User: The surface this nanobody covers on bovine spermadhesin-1 is a patch of strands and adjoining loops, including the target's N-terminal segment.

Target sequence: MDWLPRNTNCGGILKEESGVIATYYGPKTNCVWTIQMPPEYHVRVSIQYLQLNCNKESLEIIDGLPGSPVLGKICEGSLMDYRSSGSIMTVKYIREPEHPASFYEVLYFQDPQA

Starting nanobody: EVQLVESGGGLVQPGGSLRLSCAASGFNINFTFMSWVRQAPGKGLEWVATILPVVNKTDYVDSVKGRFTISRDNAKKSLYLQMNSLRAEDTAVYYCARTFYSLPLIVYRGQGTLVTVSS

Folding the sequences together gives this model.
């Protein structure tokens, strides 16, 4: 099944109405994806399962551009969900250099205004 | 606690219609992949349809395309399957399920509702 476009590069600007941020297995240790929807929509992020090494890795869900308020800094859990206040959300993955990247899939969706 | 309760099954003639309902509780159906799966007598589970989280994007097994429509009502916490132009081979127990995107596993499913299509 390929219902959602997969994004496996380290960071970038994502404008699809829905997609998946999936593990980048390359050498960069700090990856930043900025999800930009049309102005009348919110961004919703859903993580069905996450089990990073909490001492070595983390994901940050940021309400807006990089530098905006953090909605969550996470390393493990299930059925986690975040909604941006505007049309932009940022996902940031960080790992220590000697730790290999763990599996992650961060789903994102264009969310109609309530 | 997560619960999924299917209803709306029954006996129908070929060419008829039924609408299945699934009442969901204990989670927000808008933020998960929701699916209908079915099990014909003596057969394994067959995936029928999925609706994606948040958006109204849907997908169907080829054998039901154009005849079945999956939908979701977030306010009523309900998932639906409209089945039109029913055929004998659609006879099965239909289950409402939560499914993962990249793992082909059913996370939770209900007890099912029986659909029998026969003259």
């Amino acid at each position: 099944m390929d219902w959602l476009p997969r994004n496996t590069n380290c960071g970038g600007i994502l404008k699809e109405e829905s997609g998946v941020i999936a593990t980048y297995y390359g050498p960069k240790t700090n990856c930043v994806w900025t999800i930009q929807m049309p102005p009348e929509y919110h961004v919703r992020v859903s993580i069905q399962y996450l089990q990073l090494n909490c001492n070595k890795e983390s994901l940050e869900i940021i309400d807006g551009l990089p530098g905006s308020p953090v909605l969550g800094k996470i390393c493990e859990g299930s059925l986690m969900d975040y909604r941006s206040s505007g049309s932009i959300m940022t996902v940031k993955y960080i790992r220590e250099p000697e730790h290999p990247a763990s599996f992650y899939e961060v789903l994102y969706f264009q969310d109609p205004q309530a | 606690e997560v619960q999924l309760v299917e209803s709306g099954g029954g006996l129908v003639q070929p060419g008829g219609s039924l609408r299945l309902s699934c009442a969901a509780s204990g989670f927000n159906i808008n933020f998960t992949f929701m699916s209908w799966v079915r099990q014909a007598p003596g057969k394994g589970l067959e995936w029928v349809a999925t609706i994606l989280p948040v958006v109204n994007k849907t997908d169907y097994v080829d054998s039901v395309k154009g005849r079945f429509t999956i939908s979701r009502d977030n306010a009523k916490k309900s998932l639906y399957l409209q089945m039109n132009s029913l055929r004998a081979e659609d006879t099965a127990v239909y289950y409402c399920a939560r499914t993962f995107y990249s793992l082909p596993l059913i996370v939770y499913r209900g007890q099912g509702t029986l659909v029998t299509v026969s003259s």

Numbering runs sequentially along each chain, with no antibody scheme. How do the two meet?

Reply: Every structure and outcome here comes from computation, not from measured binding. In the binder's CDR1, Phe31 rests on target Arg44, and Phe33 on target Trp3, Gln48 and Leu107. CDR2 covers target Trp3, Leu4 and Phe109, while CDR3 reaches target Leu4, Gln48, Leu79 and Glu105, among others.

User: What does Leu52→Tyr/Pro53→Ile do to the binder?

Reply: In CDR2, Leu52 touches target Trp3 and Leu4, and Pro53 touches target Phe109. The pair is predicted to be neutral, so the starting design remains the current lead. The pose shifts: Tyr52 meets target Met1 and Trp3, and Ile53 has no lasting partner. Gains at target Leu79 may offset losses around Trp3.

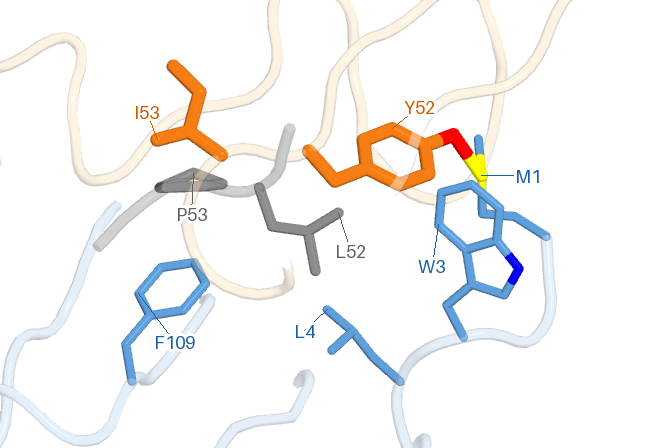
Leu52→Tyr/Pro53→Ile, with old side chains gray, new ones orange, and target Met1, Trp3, Leu4 and Phe109 blue. In every panel, a dashed line is a polar contact in that particular model; the text goes by what most predictions agree on, which may be fewer bonds.

User: And Pro53→Gln alone?

Reply: This replaces the same proline on target Phe109. The variant is expected to be a stronger binder and becomes the current lead. Gln53 has no steady partner, but binder Val2 and Phe27 reach target Leu79, and binder Phe31 reaches target Phe109. Removing proline may let the binder settle differently. The previous variant gains those contacts too, so they cannot be the whole explanation.

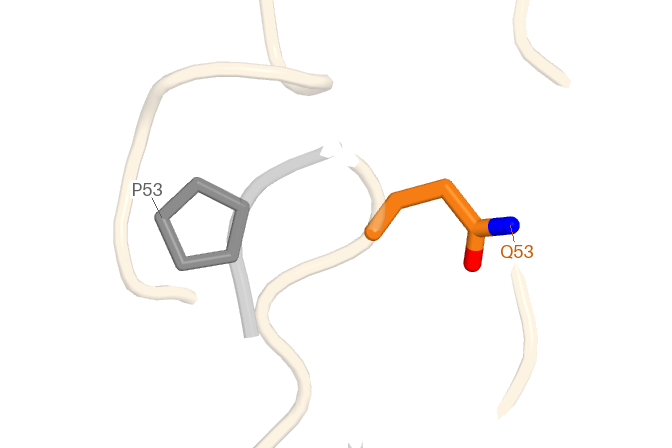
Pro53→Gln, with the old binder laid onto the new pose and no target residue near enough to draw.

User: What about Thr32→Leu/Phe33→Tyr in CDR1?

Reply: Thr32 grazes target Ser46, Gln48 and Leu79, while Phe33 lies against target Met1, Trp3 and Gln48. The changes are predicted to be tolerated, but are not kept. Leu32 packs against target Gln48 and Leu79, and Tyr33 against target Trp3 and Leu107, apparently an even exchange.

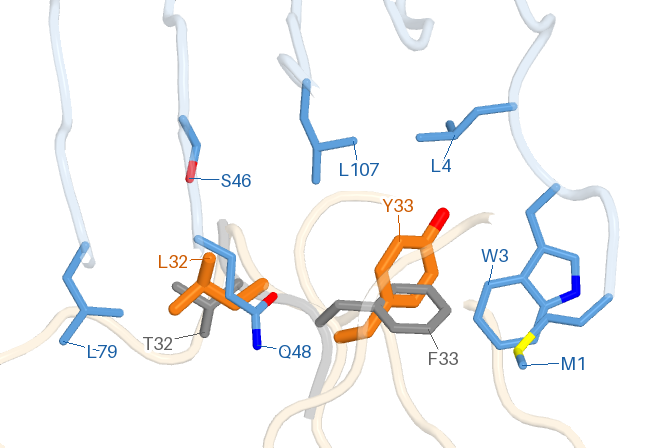
Thr32→Leu/Phe33→Tyr among target residues including Trp3, Gln48, Leu79 and Leu107.

User: How does Val54→Ile/Thr58→Leu fare?

Reply: In CDR2, Val54 sits on target Phe109 and Thr58 skims target Trp3. The calculation has no preference, so the lead stays. Both replacements keep the same partners, suggesting that the added hydrocarbon finds little more to cover.

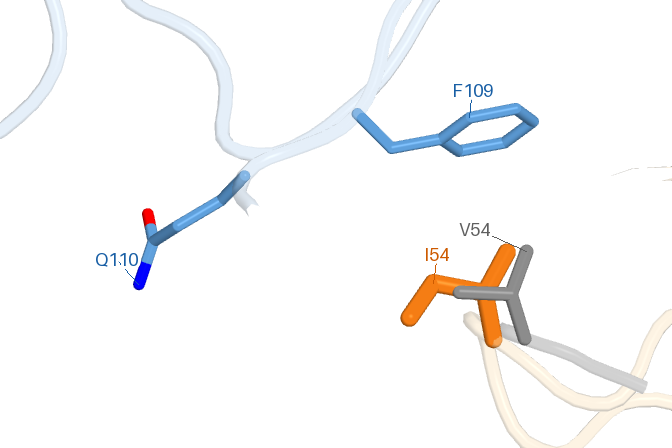
Val54→Ile beside target Phe109 and Gln110.

User: And Phe33→Trp/Val55→Met?

Reply: Phe33 contacts target Met1, Trp3 and Gln48, and Val55 in CDR2 spans target Leu4 and Phe109. This variant is about as likely to bind, by the model, and is set aside. Trp33 trades target Trp3 for Leu107, and Met55 keeps only target Leu4. The larger side chains seem merely to redistribute the packing.

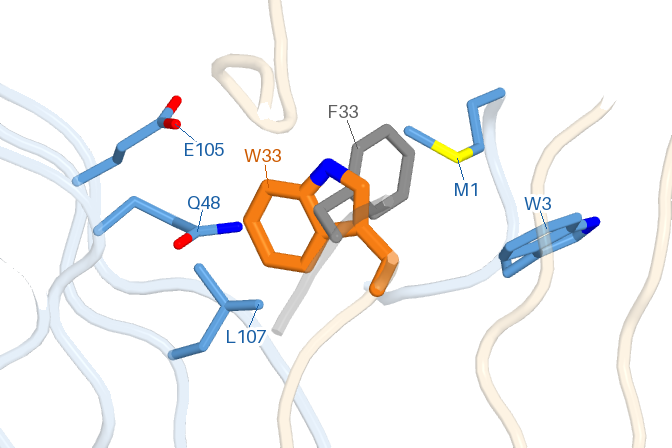
Phe33→Trp with target Met1, Trp3, Gln48, Glu105 and Leu107.

User: What happens with Lys57→Ile/Val107→Trp?

Reply: Lys57 in CDR2 lies along target Trp3, and Val107 in CDR3 meets target Tyr49. The predicted effect is neutral, leaving the lead unchanged. Ile57 adds target Leu4 and Trp107 stays on target Tyr49. However, binder Leu52 loses target Trp3 and Leu4, which may cancel any gain.

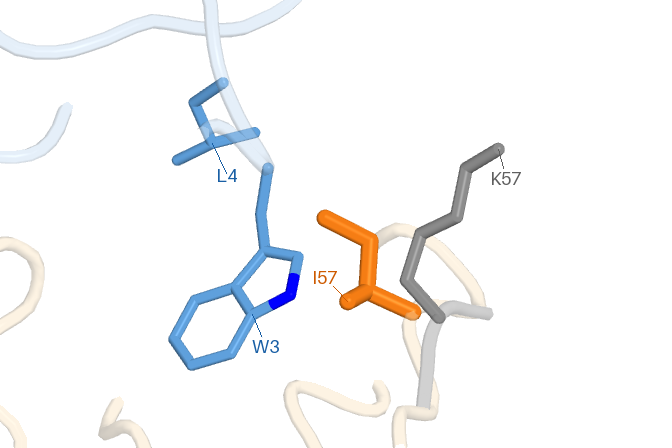
Lys57→Ile beside target Trp3 and Leu4.

User: And Ile51→Gln/Lys57→Leu?

Reply: Both sit in CDR2 near target Trp3, which Ile51 only brushes and Lys57 leans on. The variant is expected to be a weaker binder and is dropped. It has no reliable pose from which to read contacts. Position 51 usually faces the nanobody's core, so a polar glutamine might unsettle the loop.

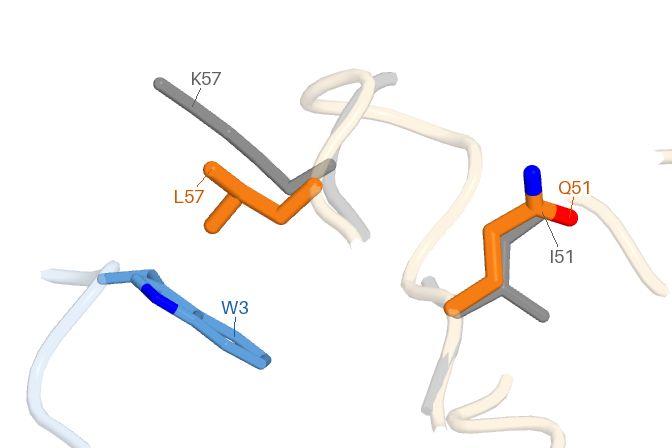
Ile51→Gln/Lys57→Leu near target Trp3.

User: What does Asp59→Tyr do?

Reply: Asp59 in CDR2 rests against target Trp3. The change is predicted to be deleterious and is not kept. The binder can no longer be placed with confidence. A bulky ring may crowd the target's tryptophan, though no contacts are available to confirm that.

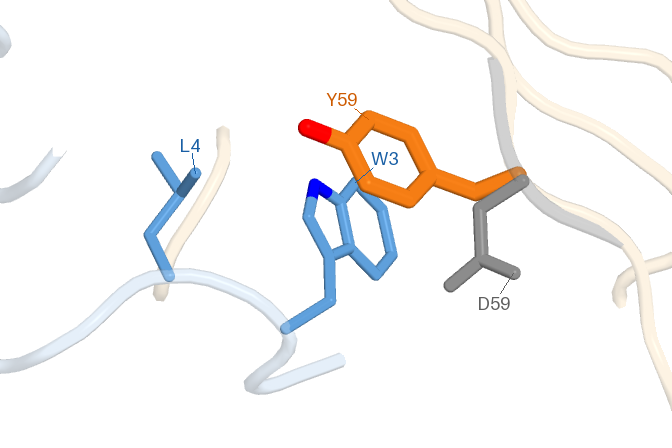
Asp59→Tyr near target Trp3 and Leu4, with the old binder laid onto the new pose.

User: How about Lys57→Leu/Thr58→Gln?

Reply: Lys57 contacts target Trp3, which Thr58 hardly reaches. The pair is predicted to be tolerated, without displacing the lead. Leu57 still covers that ring, plausibly as lysine's hydrocarbon stem does, and Gln58 has no stable contact. This points toward Gln51 as the trouble in the earlier Leu57 variant.

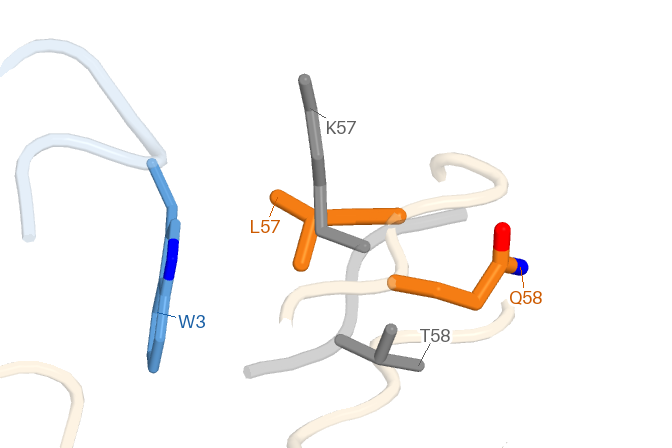
Lys57→Leu/Thr58→Gln beside target Trp3.

User: And Ile106→Leu/Val107→Phe in CDR3?

Reply: Ile106 has no regular partner, and Val107 touches target Tyr49. Predicted binding is about the same, so the lead holds. Leu106 remains unengaged, while Phe107 adds target Gln48. Binder Arg98 loses its hydrogen bond to that glutamine's backbone, perhaps balancing the extra packing.

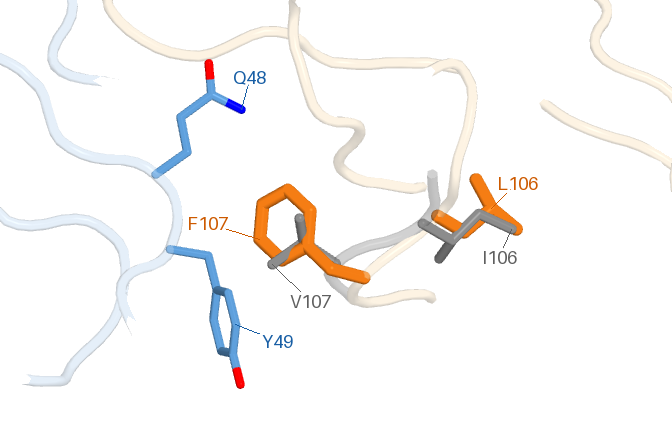
Ile106→Leu/Val107→Phe with target Gln48 and Tyr49.

User: What comes of Thr50→Trp/Tyr101→Arg?

Reply: Thr50 in CDR2 touches target Met1 and Trp3. Tyr101 in CDR3 packs against target Met1, Leu4 and Val20, hydrogen-bonds to the backbone of target Trp3 and Leu4, and bonds through its own backbone to target Glu105. The variant is less likely to bind, by the model, and is discarded. No dependable pose emerges. Added bulk or charge could disturb this largely nonpolar patch, but neither change is isolated.

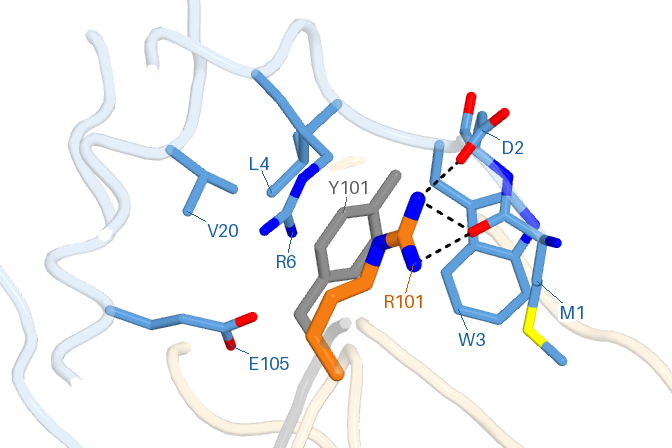
Tyr101→Arg among target residues including Met1, Trp3, Leu4, Val20 and Glu105.

User: And Tyr101→Leu?

Reply: This removes the same ring from the target's N-terminal segment. The change is predicted to be neutral, and the lead stays. Leu101 keeps target Val20 and the backbone bond to target Glu105, while binder Phe100 gains target Gln48. The tyrosine's hydrogen bonds to the N-terminal segment therefore seem dispensable.

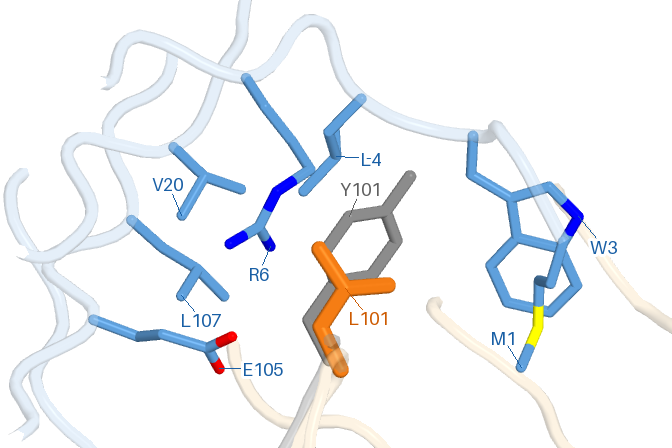
Tyr101→Leu with nearby target residues including Leu4, Val20 and Glu105.

User: What about the combination Thr58→Phe/Tyr101→Leu?

Reply: Thr58 sits at the fringe of target Trp3, and Tyr101 covers target Met1, Leu4 and Val20. The calculation neither favors nor disfavors the pair, so it is not adopted. Phe58 remains marginal, and Leu101 now touches target Met1. Again, a smaller hydrophobic residue appears adequate at 101.

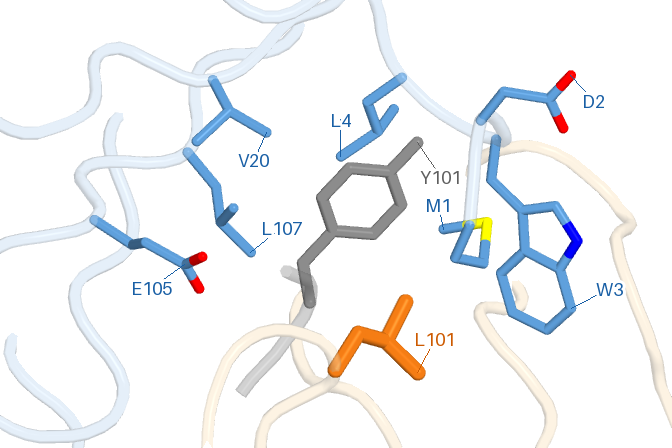
Tyr101→Leu in the paired variant, with target residues including Met1, Trp3 and Val20.

User: How does Phe31→Tyr/Val107→Gln do?

Reply: Phe31 lies on target Arg44 and Phe109, its backbone bonded to target Ser46, and Val107 meets target Tyr49. The variant is expected to bind about equally well, leaving the lead in place. Tyr31 adds hydrogen bonds to target Arg44 and Asp111, and Gln107 keeps target Tyr49. The new bonds may do little more than replace bonds to water.

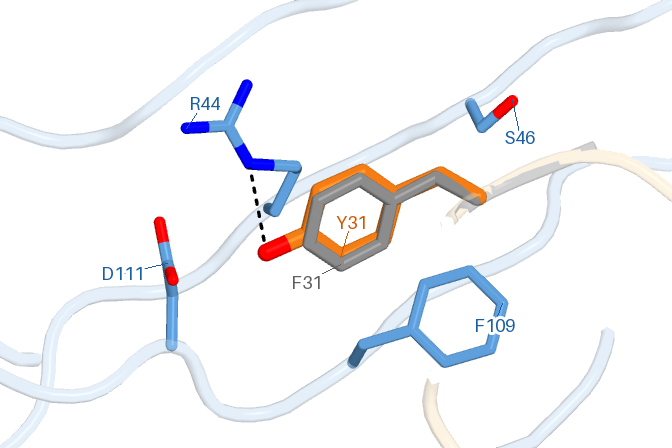
Phe31→Tyr with target Arg44, Ser46, Phe109 and Asp111.

User: And Val54→Ile/Ser102→Lys?

Reply: Val54 touches target Phe109, and Ser102 in CDR3 hydrogen-bonds to target Glu105 through side chain and backbone. The changes are predicted to be neutral and are not carried forward. Ile54 adds target Pro112. Lys102 forms a salt bridge with target Asp2, but gives up target Glu105 and approaches the like-charged target Arg6, which may erase the benefit.

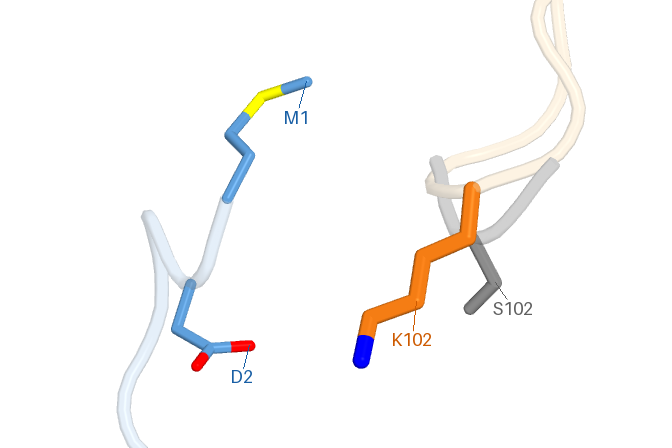
Ser102→Lys near target Met1 and Asp2, with the old binder laid onto the new pose.

User: What about Arg98→Val/Ser102→Arg?

Reply: Arg98 in CDR3 touches target Leu79 and bonds to the backbone of target Gln48, while Ser102 holds target Glu105. This variant is expected to be a far stronger binder and becomes the current lead. Val98 keeps target Leu79, Arg102 forms a salt bridge with target Asp2, and binder Tyr108 now hydrogen-bonds to target Ser78 and packs against Leu79. A compact valine may let that edge close up, although the two changes cannot be credited separately.

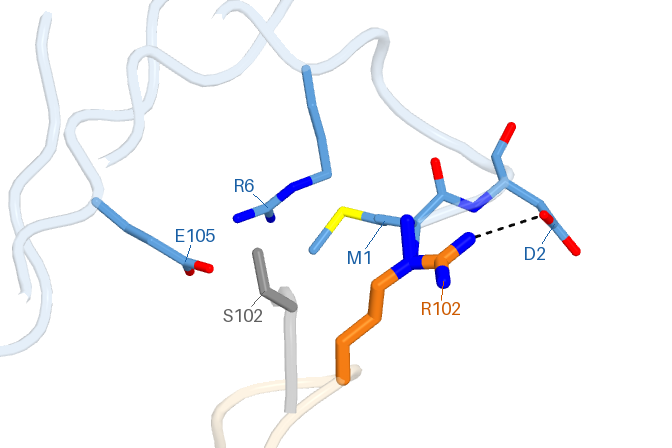
Ser102→Arg with target Met1, Asp2, Arg6 and Glu105.

User: What does Phe27→Val do?

Reply: Phe27 in CDR1 rests on target Leu79. The change is predicted to be severely damaging, so phenylalanine stays. Val27 makes no lasting contact, binder Val2 also loses target Leu79, and binder Phe31 loses its backbone bond to target Ser46. The large ring probably both covers the leucine and supports CDR1.

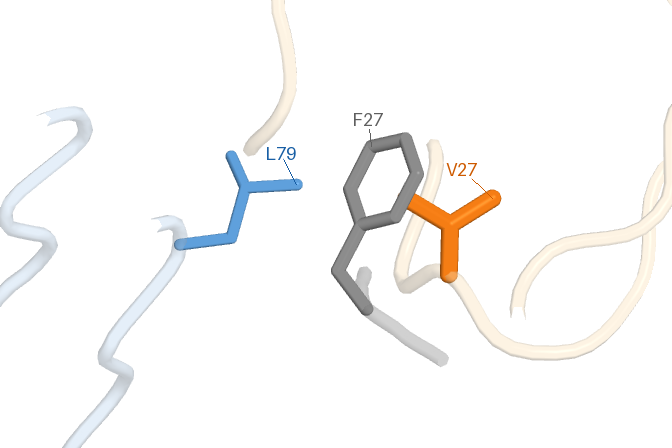
Phe27→Val beside target Leu79.

User: And Arg102→Ser/Leu105→Tyr?

Reply: Arg102 pairs with target Asp2, while binder Leu105, also in CDR3, has no consistent partner. The variant is favored by the calculation and becomes the current lead. Ser102 regains its bonds to target Glu105, and binder Tyr101 bonds again to target Leu4 and Glu105. Binder Tyr105 makes no steady contact, so any contribution is presumably indirect. Since the salt bridge is expendable, Val98 may account for much of the earlier gain.

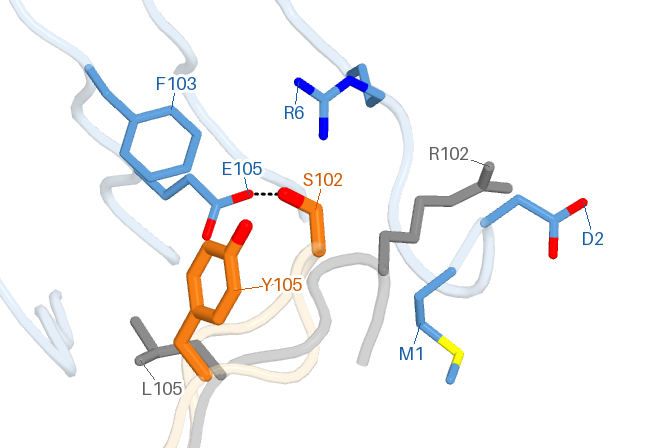
Arg102→Ser/Leu105→Tyr with target Met1, Asp2, Arg6, Phe103 and Glu105.

User: How does Lys57→Phe fare?

Reply: Lys57 still lies along target Trp3. The change is disfavored by the calculation and is dropped. Phe57 keeps that contact, but binder Val55 loses target Phe109 and binder Val98 loses target Leu79. A rigid ring may shift the interface more than the aliphatic replacements tolerated in an earlier lead.

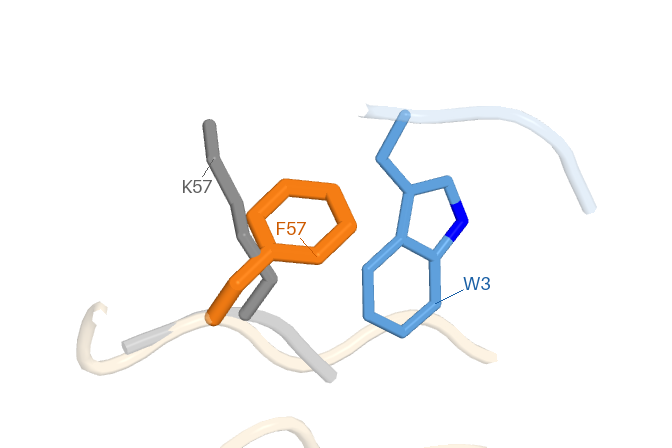
Lys57→Phe beside target Trp3.

User: Which design comes out best, and what does this target want?

Reply: The best design carries Pro53→Gln/Arg98→Val/Leu105→Tyr. It has a confidently predicted interface and is expected to be a far stronger binder than the start.

Final sequence: EVQLVESGGGLVQPGGSLRLSCAASGFNINFTFMSWVRQAPGKGLEWVATILQVVNKTDYVDSVKGRFTISRDNAKKSLYLQMNSLRAEDTAVYYCAVTFYSLPYIVYRGQGTLVTVSS

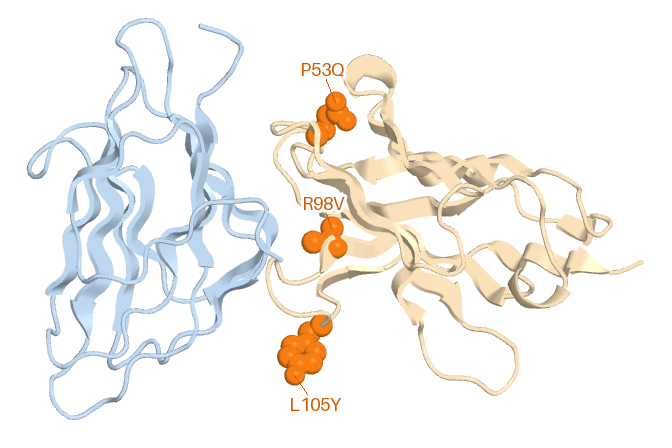
The whole final complex, with the target pale blue, the binder pale orange and side chains that differ from the start as orange spheres.

The predictions favor hydrophobic cover for target Leu79, supplied by binder Val2, Phe27, a compact Val98 and Tyr108. They favor an aromatic residue at binder position 31 against target Arg44 and Phe109, and another at 33 beside target Trp3 and Gln48, with CDR2 packing around target Trp3 and Phe109. In CDR3, tyrosine or leucine serves at 101, and serine at 102 suits target Glu105. Glutamine is preferred to proline at binder position 53, apparently indirectly, while binder Tyr105 is favored only as part of a pair.

The predictions argue against shrinking binder Phe27, placing aromatic rings at 57 or 59, and the pairs Ile51→Gln/Lys57→Leu and Thr50→Trp/Tyr101→Arg. Elsewhere, extra bulk or an added hydrogen bond mostly rearranges contacts without improving predicted binding.